The target is a helix-turn-helix domain-containing protein from the Terrabacteria group, possibly just one domain of it. Its binding site spans helices, strands and loops, and its partner is a 74-residue minibinder. Every structure and binding effect described here is computed rather than measured.

Target sequence: MATFTQHTVPECPYVTTQSVLSGKWSILLLHHIEEGPIRFNEMHRRLTGISQATLTKQLRQLEEDGLIVRKVYAQVPPKVEYELSEIGQEFKMVLQQIEVFGDKYINFVKSKKSE

Starting binder: SYLEEVKELIKIHKENIYDEEVESLIDYVNHMLFEAEYFEEEGDIEKAKEAYEELRKSLIMLKELLIEKIKEAQ

Predicted starting complex, target first:
Amino acid sequence: MATFTQHTVPECPYVTTQSVLSGKWSILLLHHIEEGPIRFNEMHRRLTGISQATLTKQLRQLEEDGLIVRKVYAQVPPKVEYELSEIGQEFKMVLQQIEVFGDKYINFVKSKKSE
Amino acid sequence: SYLEEVKELIKIHKENIYDEEVESLIDYVNHMLFEAEYFEEEGDIEKAKEAYEELRKSLIMLKELLIEKIKEAQ
């Protein structure tokens, strides 16, 4: 069951976006879940340096903000996967532009070091 | 404890019994463990209780699955 928590939404889109991405790992989590569906241990493996406690907390936050959906498969053995929610799918375009800027910034830094 | 027994079975028999079914159940067990600890730290007693119960059930299931895999490998 989705656990989206209703809360007051600021009308400024930049303030709103900043709040739903407030976790230290939010962008990286969304990036890996975008490629999903993905399981807890695999996310932990991909996110070098995150503790399992922090991963749990930030997944809960993203789920409460409605960006990801927790899929529980009541099979034997049971399975849990994460994927983007419908509104989370809209974040794919943001992730694409983050990657474009990230690549440009990496190149900028490298060009300064060779100077 | 059940967790320590499971870890020892995997350590001794890893290459003979570690498959996708076992890996999937280990992932679930690990996930439920950290969910239970999360809710406990948040003070959500009911959700922590539910998560620890699910963890206990999944550990029993994992131990039985590992024993079955060991028997099949012999």
């Amino acid at each position: 069951m989705a656990t989206f928590t209703q809360h007051t939404v600021p009308e400024c889109p930049y303030v709103t976006t900043q709040s739903v991405l407030s976790g230290k790992w939010s962008i990286l989590l969304l990036h890996h879940i975008e490629e999903g569906p993905i399981r807890f241990n695999e996310m932990h493996r991909r996110l070098t340096g995150i503790s399992q406690a922090t991963l749990t907390k930030q997944l809960r936050q993203l789920e409460e903000d409605g960006l990801i959906v927790r899929k529980v498969y009541a099979q034997v053995p049971p399975k849990v996967e994460y994927e983007l929610s419908e509104i989370g799918q809209e974040f794919k375009m943001v992730l694409q532009q983050i990657e474009v800027f990230g690549d440009k910034y990496i190149n900028f830094v490298k060009s300064k070091k060779s100077e | 404890s059940y967790l320590e027994e499971v870890k020892e079975l995997i350590k001794i028999h890893k290459e003979n019994i570690y498959d996708e079914e076992v890996e999937s159940l280990i992932d679930y067990v690990n996930h439920m463990l950290f969910e239970a600890e999360y809710f406990e730290e948040e003070g959500d007693i009911e959700k922590a209780k539910e998560a620890y119960e699910e963890l206990r059930k999944s550990l029993i299931m994992l131990k039985e699955l590992l024993i079955e895999k060991i028997k099949e490998a012999q």

The site offers positive charges (R39, K57, R60, R70), polar groups (N41, Q52, T56, Y82) and nonpolar surfaces (F40, P77, P78, V80). The starting binder meets them mainly with its second helix.

Is L25F+D27E predicted to bind better or worse than the starting design? Far worse. Binder L25 originally rests on target P77, while binder D27 forms a salt bridge with target R39 and a hydrogen bond to the N41 backbone. The mutant cannot be placed reliably. The longer glutamate may spoil that polar fit, but neither change is tested alone.

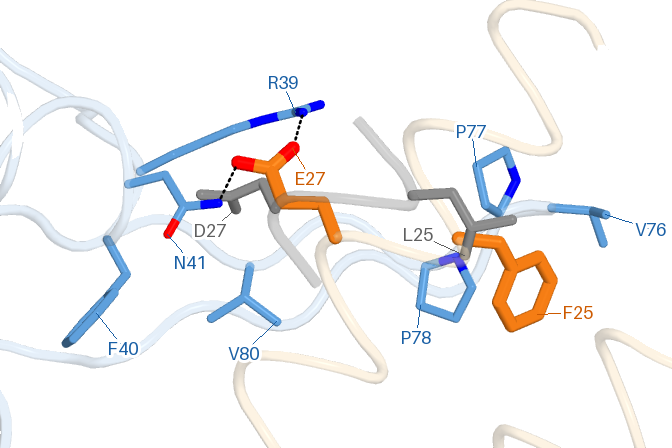
L25F+D27E near target R39, N41 and P77, with old side chains gray, new ones orange and target residues blue. The close-ups each come from a single predicted structure, whose polar contacts are dashed; the text goes by what most predictions agree on, which may be fewer bonds.

Does L25Q+N30S strengthen the modelled hold on the target? Yes, and it becomes the best design so far. Binder Q25 still lies against target P77. The shorter S30 gives up a hydrogen bond to target N41, and binder M61 leaves target P78. These losses do not explain the gain.

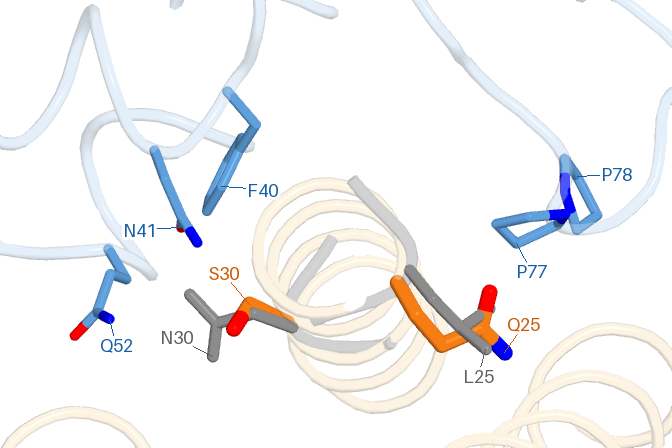
L25Q+N30S with target F40, N41, P77 and P78.

Is E35K+Y38T predicted to be the better binder? No, it is far worse, with no dependable bound arrangement. Binder E35 had paired with target R60 and R70, and binder Y38 had covered target T56, K57 and R60. Charge reversal beside arginines and removal of a broad ring could both contribute.

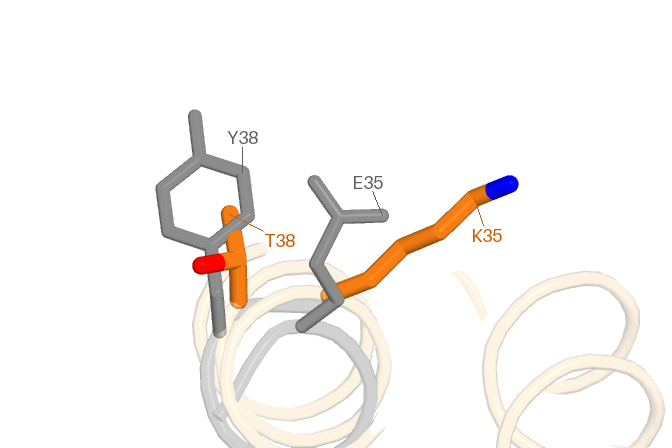
E35K+Y38T, with the old binder laid onto the new pose and no target residue close enough to draw.

Would I17G+Q25L+M32I hurt the predicted grip? No, it would improve it, so all three changes carry forward. Binder position 17, in a loop, has no steady target contact, and position 32 only grazes target R70 either way. The restored L25 stays on target P77, while binder Y28 gains target K79 and binder M61 regains target P78. That extra packing may help, though no single change can be credited.

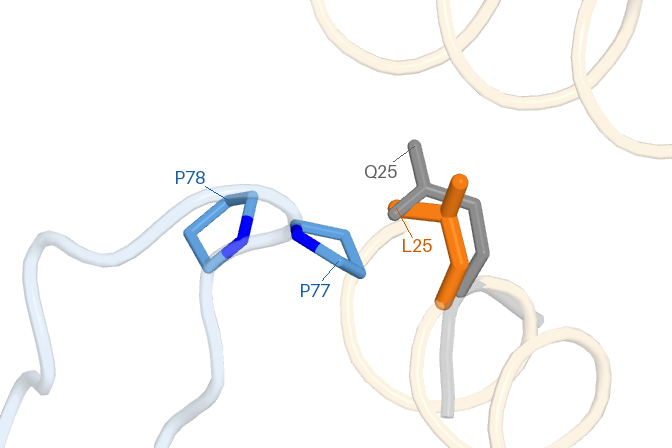
Q25L beside target P77 and P78.

Suppose Y38R were present: would the binder be poorer in the prediction? Yes, much poorer, and its placement becomes uncertain. The tyrosine had lain across target T56, K57 and R60. Arginine probably fails to replace that flat surface, and it brings positive charge to an already positive patch.

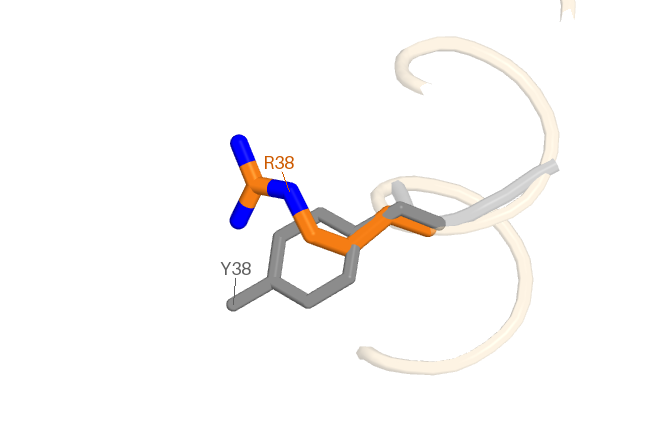
Y38R, with the old binder overlaid on the new pose and no target residue within drawing range.

Should we expect D27N+F34L+E35H to bind better or worse than the best design so far? Far worse, and no convincing complex emerges. The changes remove the acids that paired with target R39 and R70, plus the ring that touched target F40 and Q52. Any of these losses could matter.

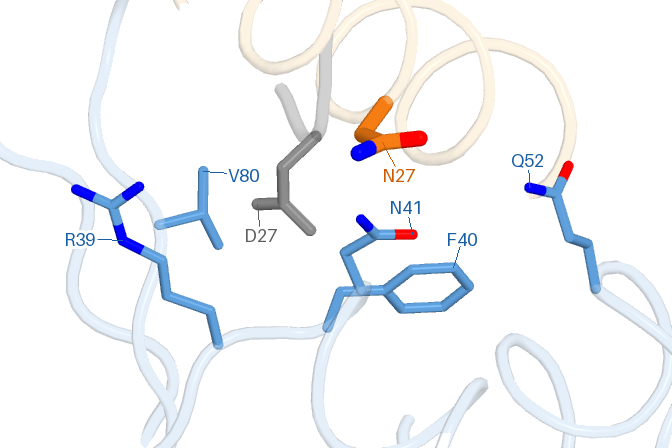
D27N with target R39, F40 and N41.

Does D27R tighten the computed hold? No, predicted binding weakens sharply, leaving no trustworthy pose. The aspartate had paired with target R39 and hydrogen-bonded to the backbone of target F40 and N41. Arginine cannot accept hydrogen bonds as a carboxylate does, and it likely repels R39.

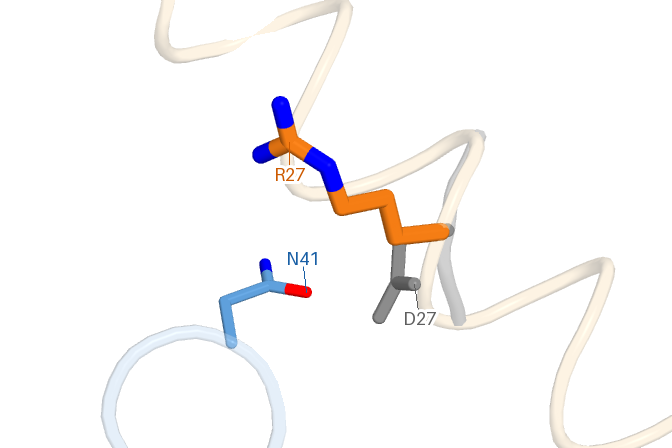
D27R near target N41, with the old binder laid onto the new pose.

Does S30R+M61F come out as the better predicted binder? No, it is far worse. Binder R30 hydrogen-bonds to target N41, and binder D27 adds a bond there too. However, F61 on the binder's third helix merely brushes target P78, where methionine had fitted against both P77 and P78. Lost packing may outweigh the new bonds, or the added positive charge may be unwelcome.

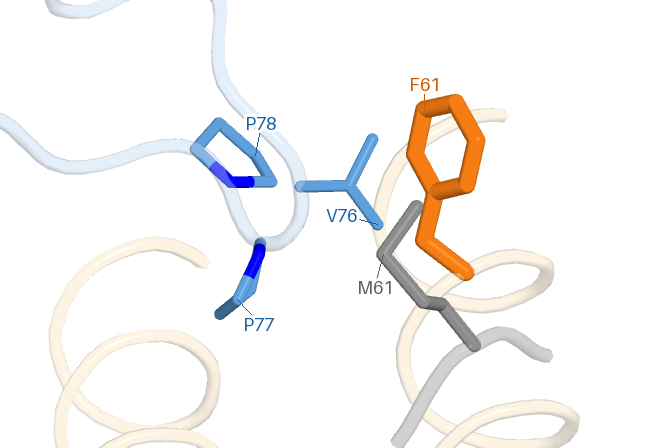
M61F beside target V76, P77 and P78.

Would E37L loosen the modelled grip? No, it would improve it, making this the best design so far. Neither side chain steadily touches the target, and binder E21, Y28 and F34 lose contact with target P77, K79 and F40, respectively. The contacts offer no explanation, though leucine might stabilize the binder's helix.

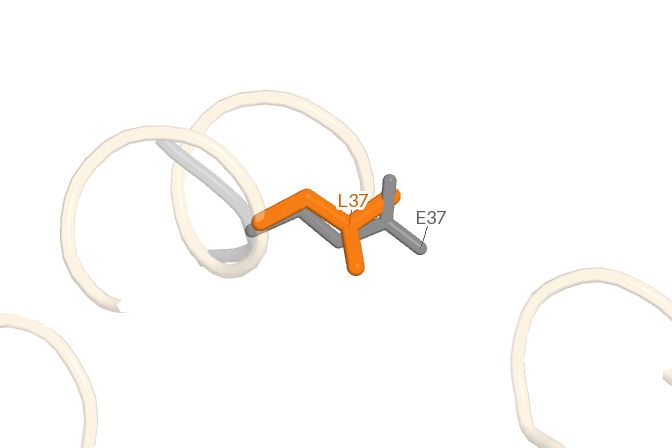
E37L, with no target residue near enough to draw.

With S24H in place, would predicted binding be poorer? Yes, it would. Binder S24 had hydrogen-bonded to target R39, including through the backbone. Histidine only leans against that arginine, and binder D27 loses its salt bridge to it. The larger ring seems to disturb a shared polar network.

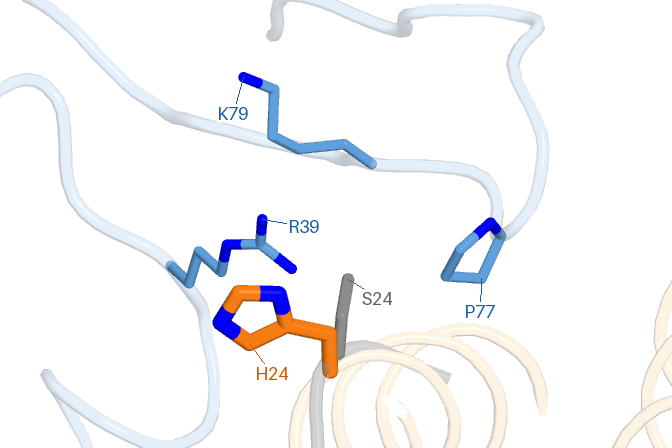
S24H with target R39, P77 and K79.

If you were considering ordering F34N, should you expect better or worse binding? Far worse, by the prediction. Binder F34 had rested on target Q52 and A53. Asparagine hydrogen-bonds to Q52 and touches target F40 and T56, but elsewhere target R39 loses its salt bridge with binder D27 and its backbone hydrogen bond with binder S24. The ring may help seat the whole helix.

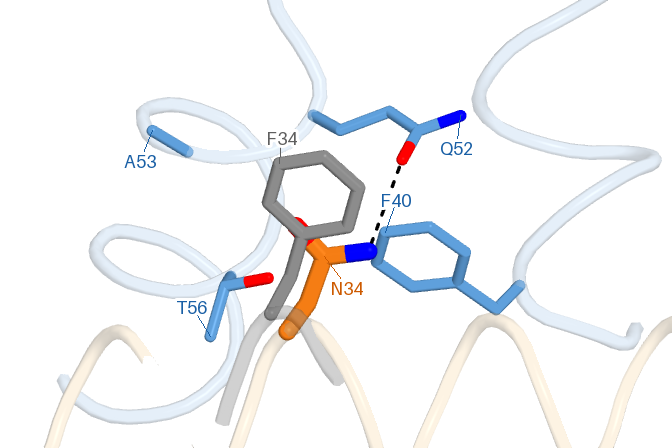
F34N among target F40, Q52, A53 and T56.

Does E35D strengthen the predicted hold? No, it stays roughly where it was, so binder E35 remains. The shorter acid still forms salt bridges with target R60 and R70, suggesting that charge matters more than length here. Binder K47 also stops sitting close to the like-charged R60, without evident benefit.

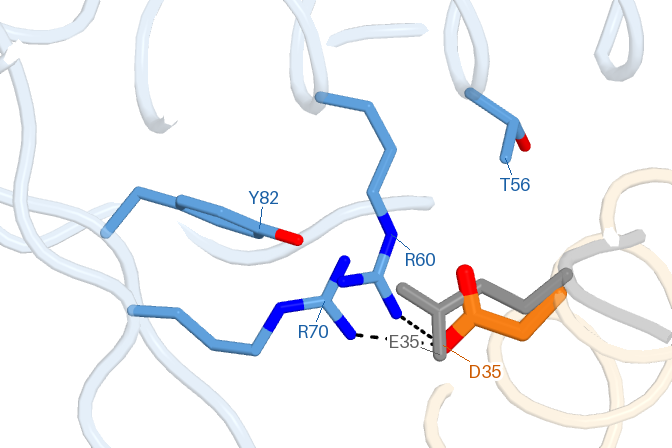
E35D with target R60, R70 and Y82.

Is F39D predicted to make a better binder? Yes, and the change is kept. Binder F39 had simply pressed against target R60, whereas aspartate forms a salt bridge with it. Binder Y28 also recovers its contact with target K79. Matching the positive patch with another acid is the likely benefit.

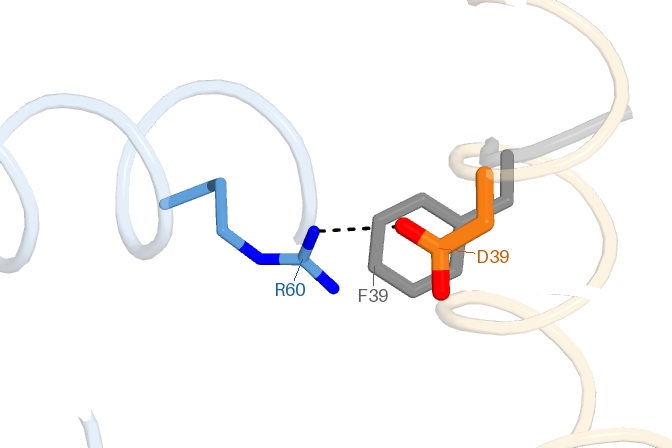
F39D beside target R60.

Would H31F+F34Y hurt the computed grip? No, it should hold steady, though the pair is not adopted. Binder position 31 loses its hydrogen bond to target Y82, but keeps target F40 and V80 and adds R70. Binder Y34 retains target Q52 and A53 and reaches F40. Keeping both rings plausibly preserves the fit.

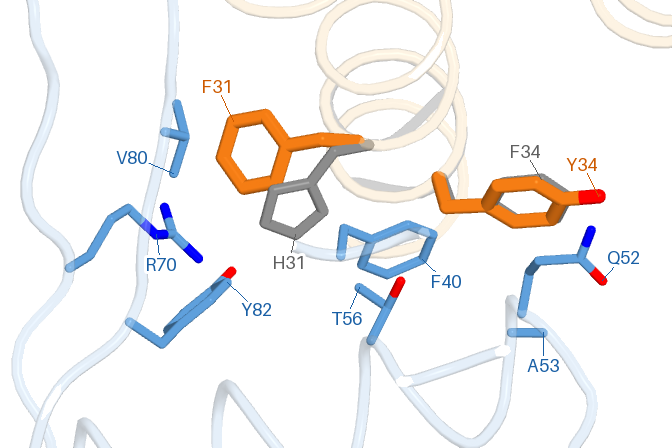
H31F+F34Y with target F40, Q52, R70, V80 and Y82.

Suppose the binder carried L25W: would it be predicted to bind less well? No, about as well as before, and L25 stays. Tryptophan covers target P78 as well as P77, but binder M61 loses P78, binder Y28 loses target K79, and binder E35 loses its bridge to target R60. Gains and losses may cancel.

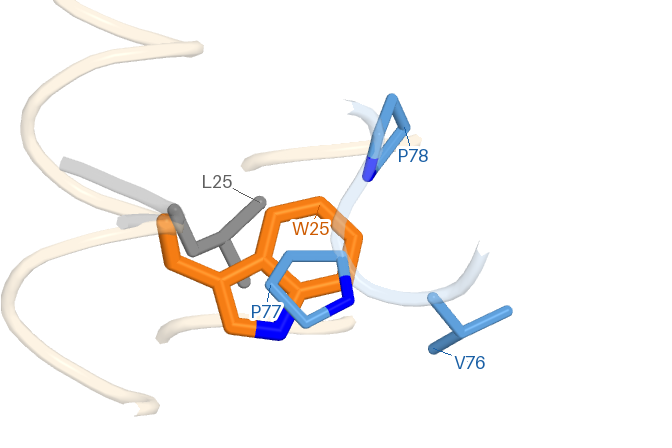
L25W beside target V76, P77 and P78.

Is F34Y alone expected to bind better or worse? Neither, it is about the same, so F34 is retained. The ring stays on target Q52 and trades A53 for F40, while binder E35 loses its bridge to target R60. The extra hydroxyl appears to bring no net advantage.

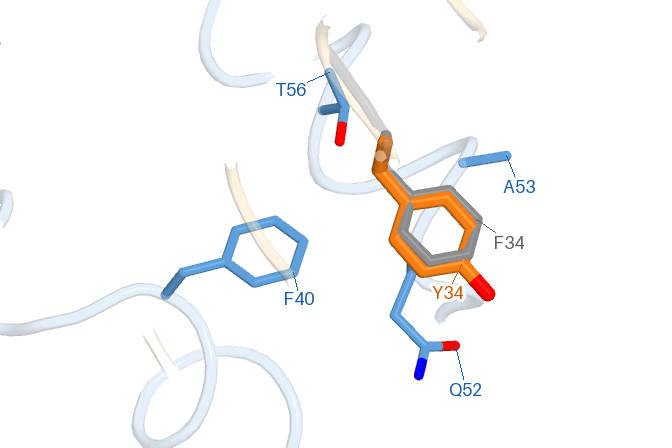
F34Y with target F40, Q52, A53 and T56.

Does S24Y+L25R+F34L give a stronger modelled hold? No, a far weaker one, with no reliable placement. The original residues had bonded to target R39 and rested on target P77, Q52 and A53. Crowding at binder position 24, positive charge at 25 and loss of the ring at 34 are all possible causes.

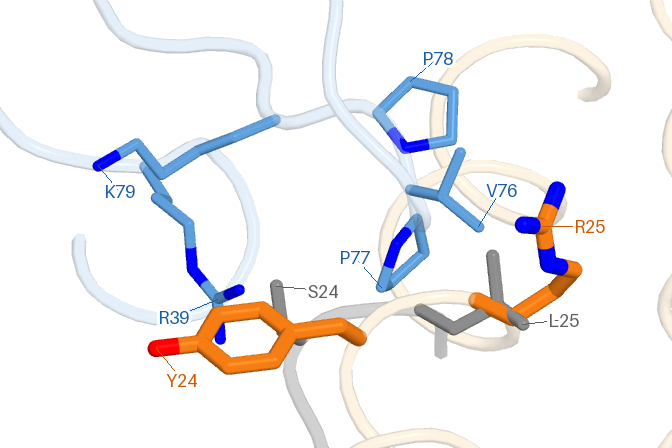
S24Y+L25R near target R39, P77, P78 and K79.

The best design overall carries I17G+N30S+M32I+E37L+F39D. It has a confidently modelled interface and is predicted to bind far better than the starting design.

Final binder: SYLEEVKELIKIHKENGYDEEVESLIDYVSHILFEALYDEEEGDIEKAKEAYEELRKSLIMLKELLIEKIKEAQ

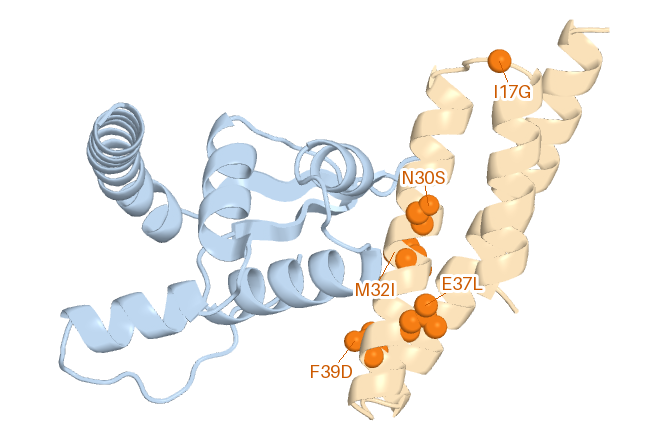
The whole final complex, with the target pale blue, the binder pale orange and side chains that differ from the start as orange spheres.

For this target, the predictions favor a helix that combines acids with aromatic rings. At one end, they favor a small hydrogen-bonding serine at binder position 24 and aspartate at 27, engaging target R39 and the neighboring backbone. At the other, they favor either acid at binder position 35, aspartate at 39 and tyrosine at 38, facing the positive patch around target R60.

Between these ends, binder position 34 suits phenylalanine or tyrosine, and 31 takes histidine or, at least alongside Y34, phenylalanine. Binder L25, Y28 and M61 cover the target stretch from P77 to V80, with room for tryptophan at 25. Leucine is also favored at binder position 37, despite lacking steady target contact. The predictions argue against arginine at binder position 27 or 38, histidine at 24 and asparagine at 34, and against assuming that a new hydrogen bond makes a better design.